# Shaping a minibinder for the histidine face of HPr

On a loop of the phosphocarrier protein HPr sits the histidine that relays a phosphoryl group during bacterial sugar uptake. Our target is HPr from Vibrio breoganii, and our binder is a helical protein of 66 residues that lies against this loop and the helices beside it.

Target sequence: MKKFQDVVIGDANGLHTRPAAKLAKKASEFKSDITLFYRDGSANAKNLKDIVDLRVQGNATVALSAEGPDSEQALTDLRDLLKEA

Starting binder: SNYSENDLKALKEAQKVIDKYKKAKKAGRVLEGTEKRLLEIFIKYGASDDVVIKAMDEFEEIQAEQ

The two are predicted to dock like this:
């Protein structure tokens, strides 16, 4: 079953290139499939281009889903990363 | 550090774009689209996330300079 969590983005400029790369790097440390949702779109959270293409605005709310053996730790760590900035 | 051949190519090309941005800023000009150009380079060469972060750290430090 997928685990699901909302998070408000801490970065005032959204998920532009640098924070998107930080997200993709951290997400790639997990075995779980991780999906980022924003408005009508979704992205593989392990893929820089997919994340940037969502055009997540600063201080927006996004949703994360994770499915896999480390899904709870992945959601916890990725939520904390996204809240930081 | 142990960068792949593609990472080294991406860093070399990104550095050219960053240097151009820095020179323009020193001359009082605003170069638009630099982050978009950098992203295009990272995608073209399949740059690792570490390389992207490294290059973007440098670019954003220059953006923040007075």
């Amino acid at each position: 079953m997928k685990k699901f969590q909302d998070v408000v983005i801490g970065d005032a400029n959204g998920l532009h290139t640098r924070p998107a790369a930080k997200l993709a790097k951290k997400a790639s440390e997990f075995k779980s499939d991780i999906t980022l949702f924003y408005r009508d779109g979704s992205a593989n959270a392990k893929n820089l281009k997919d994340i940037v293409d969502l055009r997540v605005q600063g201080n927006a709310t996004v949703a994360l889903s994770a499915e896999g053996p480390d899904s709870e730790q992945a959601l916890t760590d990725l939520r904390d990363l996204l809240k930081e900035a | 550090s142990n960068y792949s051949e593609n990472d080294l190519k991406a860093l070399k090309e990104a550095q050219k774009v960053i240097d151009k941005y820095k020179k323009a800023k020193k001359a009082g000009r605003v170069l638009e689209g630099t982050e978009k150009r950098l992203l295009e380079i990272f995608i073209k060469y399949g740059a690792s996330d570490d390389v992207v972060i490294k290059a973007m750290d440098e670019f954003e430090e220059i953006q923040a300079e007075q």

In the starting design, the binder's second helix reaches H16, T17, L48, K49 and V52 of the target. Its third helix runs mainly along the target's T17 to K25 stretch, where small alanines sit among positively charged side chains.

All structures and outcomes are computed, not measured: a shift in binding reflects how a structure prediction model rates the interface. Each variant is built from the best design so far, called the reference, and compared with it.

## 1. E35R

Replacing glutamate with arginine on binder helix 2 is expected to reduce affinity sharply. E35 hydrogen bonds to the target's H16 and T17, including the T17 backbone. With arginine, the model cannot place the binder reliably, which suggests that a long, positive side chain suits this polar spot poorly.

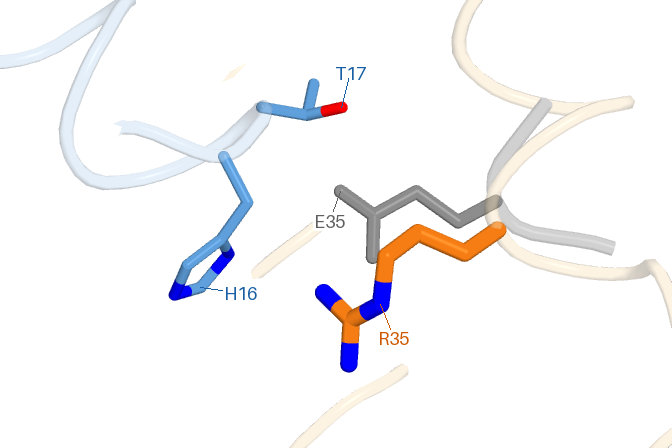
E35R beside target H16 and T17, with the old side chain in gray, the new one in orange and target residues in blue. Here and below, any dashes link polar atoms that lie close in one sampled model; the text goes by what most predictions agree on, which may be fewer bonds.

## 2. D49L

The calculation favors D49L, on helix 3. Aspartate rests against target A24 and K25 and hydrogen bonds to the K25 backbone. Leucine gives up that bond but also reaches target A21 and L48, while binder D50 stops packing against K25. Covering this nonpolar patch probably outweighs the losses, and the variant becomes the reference.

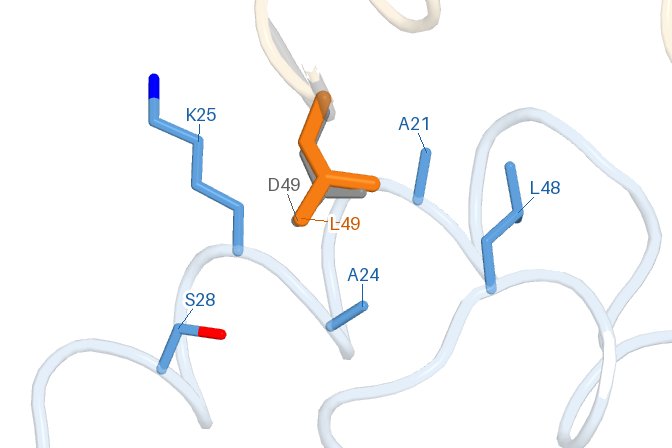
D49L with target A21, A24, K25 and L48.

## 3. L39W

L39W, on helix 2, is expected to reduce affinity. Leucine lies against target L48 and V52. Tryptophan keeps both and adds target T17 and K49, but binder E35 loses its packing against T17. The large ring may crowd its neighbors even as it touches more of the target.

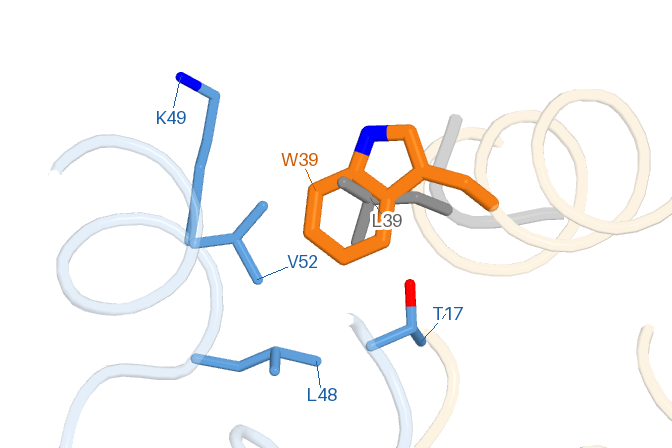
L39W among target T17, L48, K49 and V52.

## 4. E35D, V52F and D57Y

Together, E35D, V52F and D57Y are strongly disfavored by the calculation. They shorten the acid facing target H16 and T17, enlarge the valine against target A21 and L48, and remove the charge paired with target R18. No dependable binding arrangement emerges, and this variant alone cannot say which change is responsible.

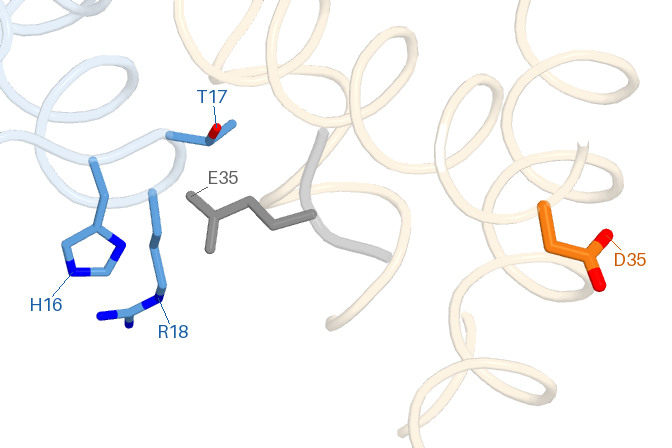
E35D near target H16, T17 and R18, with the variant overlaid on the reference pose.

## 5. L49D, D50E and M56E

A large drop in affinity is predicted for L49D, D50E and M56E, all on helix 3. Acids replace both the leucine on the nonpolar patch and the methionine against target T17 and R18, while the partner of target K25 grows longer. The binder's placement becomes uncertain. Lost hydrophobic contact is a plausible cause, though the effects cannot be separated.

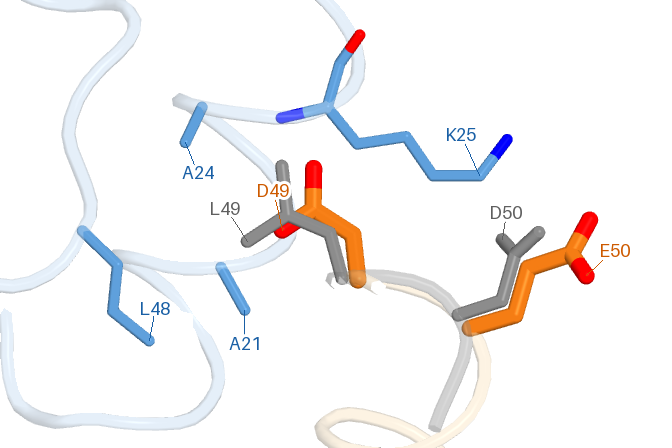
L49D and D50E with target A21, A24, K25 and L48.

## 6. E35R

Made this time in the binder carrying L49, E35R is again heavily disfavored. Here the model does place the arginine, which keeps a hydrogen bond to target H16 but loses all of glutamate's contacts with T17. An acid can accept a hydrogen bond from a hydroxyl or backbone amide, whereas arginine's side chain is a donor, which may explain the penalty.

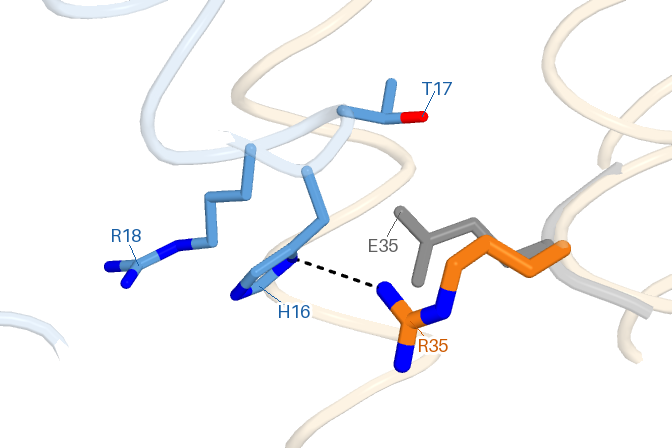
E35R next to target H16, T17 and R18.

## 7. D57F

The calculation disfavors D57F, on helix 3. Aspartate forms a salt bridge with target R18, while phenylalanine only leans against it. Aromatic rings can pair well with arginine, but here the opposite charge appears to be worth more.

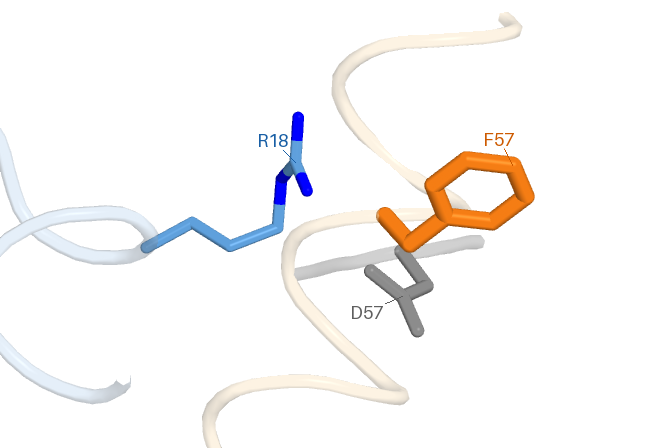
D57F and target R18.

## 8. D50L

Leucine in place of D50, on helix 3, is expected to reduce affinity. A salt bridge with target K25 gives way to simple packing. The same substitution helps next door at binder position 49, probably because that position reaches nonpolar surface, while position 50 meets only the lysine.

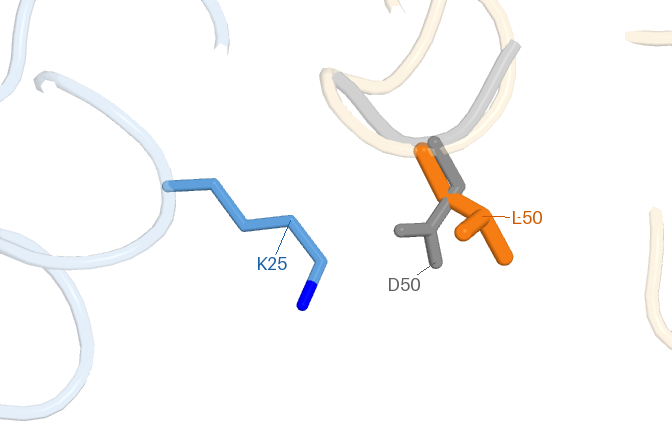
D50L beside target K25.

## 9. E35D

On its own, E35D is expected to enhance affinity. The shorter acid still hydrogen bonds to target T17, but gives up the backbone bond, the packing and the link to H16. Elsewhere, binder L39 now touches T17, and binder E60 gains a hydrogen bond to H16. The smaller residue seems to let the surrounding interface settle better. D35 joins L49 in the reference.

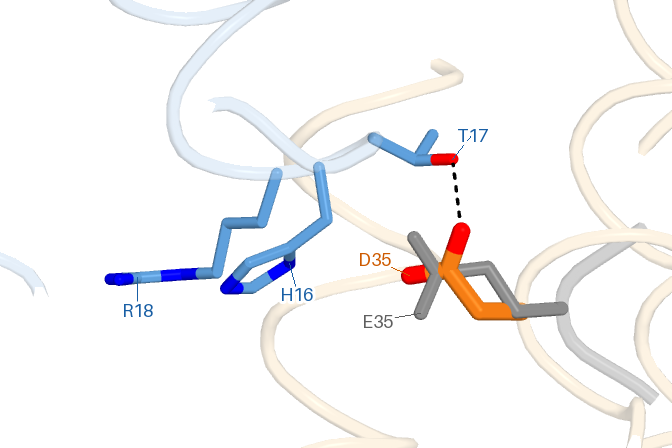
E35D with target H16, T17 and R18.

## 10. E60W

E60W, late in helix 3, leaves predicted affinity about the same. Tryptophan stays against target R18 but loses the hydrogen bond to H16. Meanwhile, binder D57 gains a salt bridge with target K22, which may compensate. The reference keeps E60.

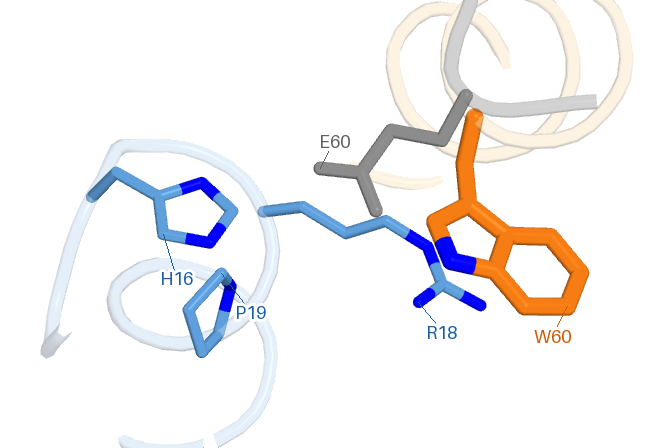
E60W near target H16, R18 and P19.

## 11. A55M

A55M, on helix 3, is disfavored by the calculation. Neither alanine nor the larger methionine makes lasting contact with HPr, so the contacts do not explain this result.

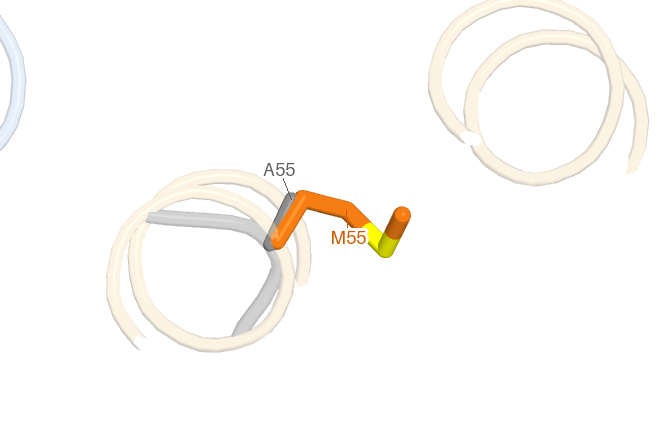
A55M, with no target residue close enough to show.

## 12. L49E

Glutamate at binder position 49 is expected to reduce affinity greatly. It still touches target A21, A24 and K25, but no longer L48. Binder I53 also loses its packing against K25, while binder D50 gains some. The likely cost is a charge sitting where leucine covers nonpolar surface.

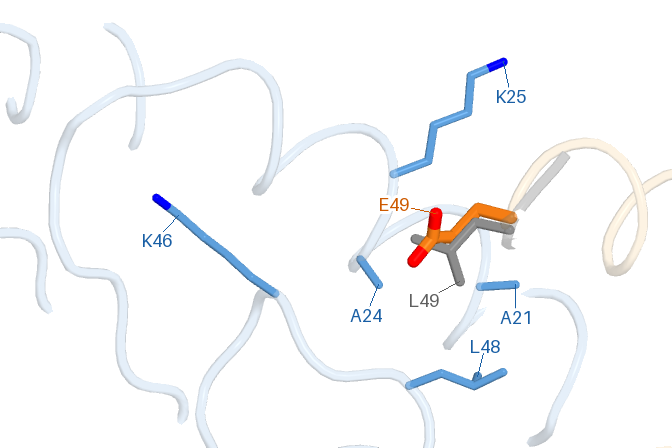
L49E among target A21, A24, K25, K46 and L48.

## 13. N6G, I43L and K54L

The combination of N6G, I43L and K54L is favored by the calculation. On helix 2, isoleucine only grazes target K49, whereas the differently branched leucine settles against it. Binder positions 6 (helix 1) and 54 (helix 3) have no consistent contact with HPr before or after. L43 offers the most visible explanation, but no variant isolates it. All three changes enter the reference.

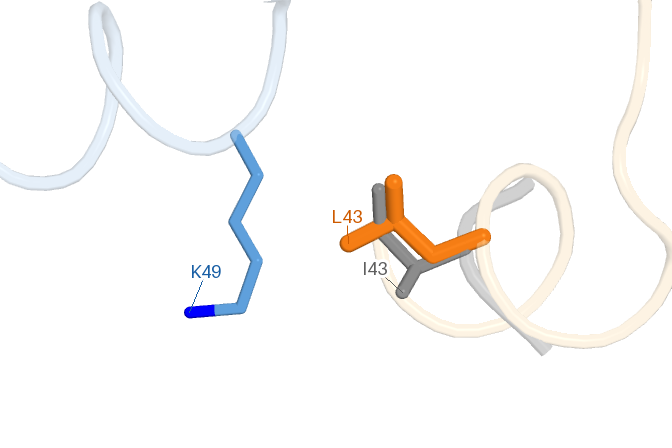
I43L beside target K49.

## 14. I53D

The calculation strongly disfavors I53D. This isoleucine sits in the middle of helix 3's binding face, against target A21, K22 and K25, and with aspartate the model finds no convincing complex. Although the lysines might seem to invite an acid, the position apparently needs to cover their hydrocarbon stems and the alanine.

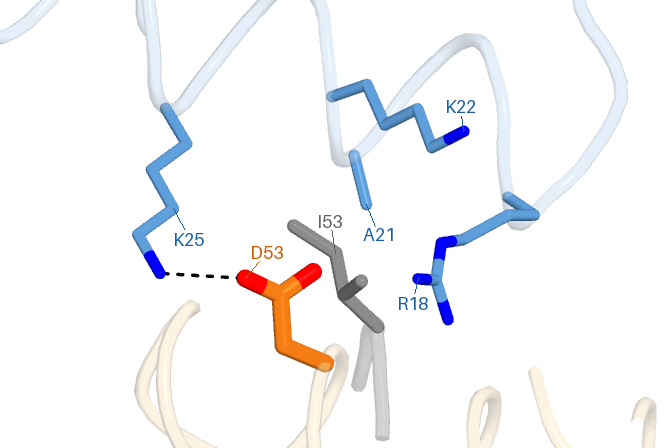
I53D with target R18, A21, K22 and K25.

## 15. L43H

Affinity is expected to fall with L43H. Histidine still lies against target K49, but binder L39 loses touch with target T17. A flat, polar ring may fit the lysine's stem less well than leucine and unsettle packing along helix 2.

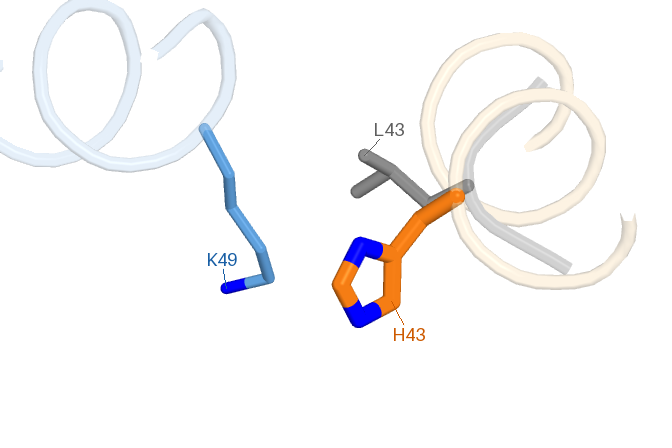
L43H and target K49.

## 16. L49N

L49N is disfavored by the calculation. Asparagine keeps contact with target A24 and K25 but loses A21 and L48. Binder D50 gains packing against K25, and binder E60 loses its hydrogen bond to target H16. Even an uncharged polar residue falls short here, which points to leucine's hydrophobic reach as the useful feature.

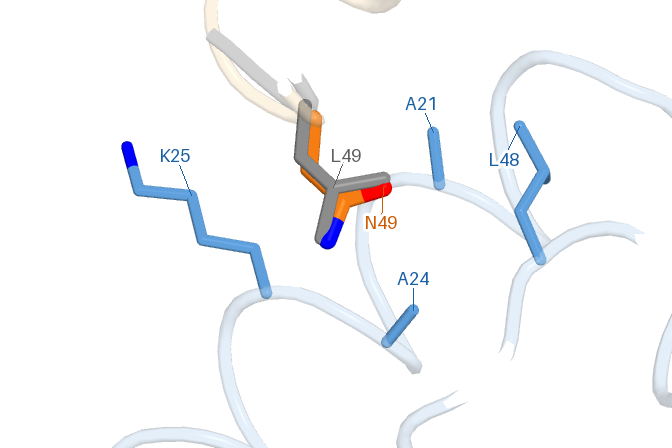
L49N near target A21, A24, K25 and L48.

## 17. E40D

The calculation is essentially indifferent to E40D, on helix 2. Neither acid engages HPr steadily and the charge is conserved, which fits the flat result. The change is not carried forward.

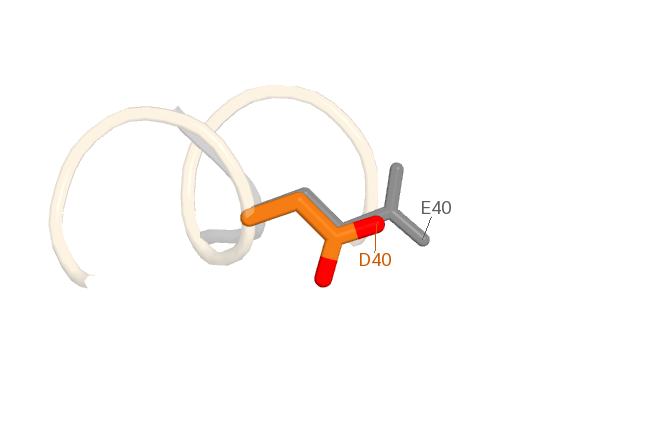
E40D, with no target residue near enough to be drawn.

## 18. E60I

E60I is expected to reduce affinity substantially. Isoleucine keeps contact with target R18 but loses the hydrogen bond to H16. Tryptophan loses that bond with no clear penalty, so the bond cannot be the whole explanation. Isoleucine offers arginine no broad ring and brings no new salt bridge elsewhere, and either difference could matter.

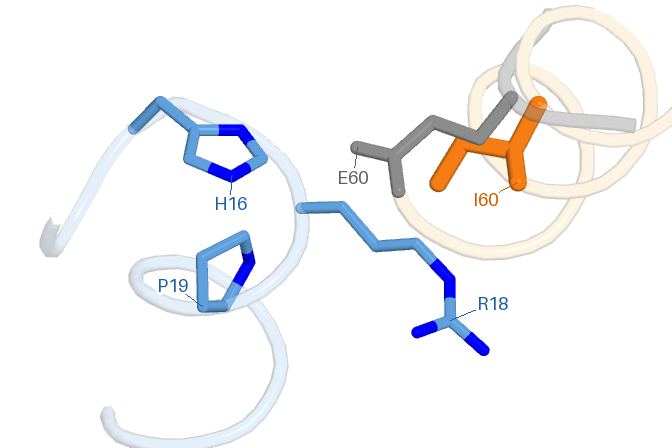
E60I beside target H16, R18 and P19.

## What HPr wants from a binder

The best design is variant 13, which carries N6G, E35D, I43L, D49L and K54L. The calculation favors it over the start by a wide margin and models its interface with confidence.

Final binder: SNYSEGDLKALKEAQKVIDKYKKAKKAGRVLEGTDKRLLEIFLKYGASLDVVILAMDEFEEIQAEQ

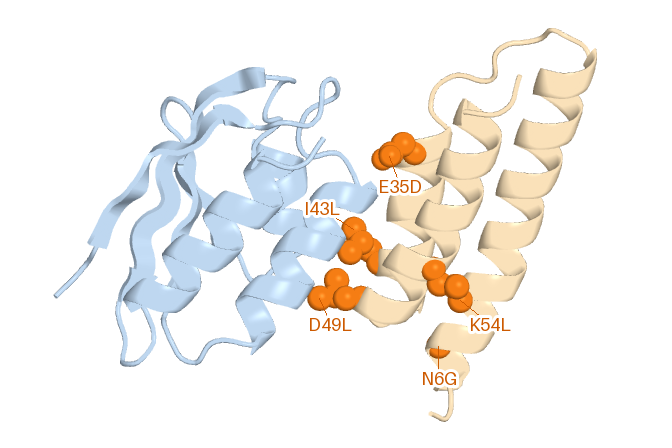
The final complex, with HPr in pale blue, the binder in pale orange and the side chains that differ from the start as orange spheres.

The predictions favor a hydrophobic center. On helix 3, that means leucine at position 49, spanning target A21, A24, K25 and L48, and isoleucine at 53. On helix 2, leucine is preferred over tryptophan at 39 and over histidine at 43. Binder F42, V52 and M56 complete this surface, though none is tested alone.

Around that center, the predictions favor acids: a short aspartate at 35 for target T17, and aspartates at 50 and 57 for target K25 and R18. At binder position 60, glutamate reaches target H16 and R18, and tryptophan fares about as well.

The choices to avoid, according to the calculation, are polar or charged residues at 49, an acid at 53, arginine at 35, isoleucine at 60, methionine at 55, and nonpolar replacements for the salt bridges. This face of HPr is rich in positive charge, yet the model favors acids only at its polar edges, with nonpolar side chains covering the middle.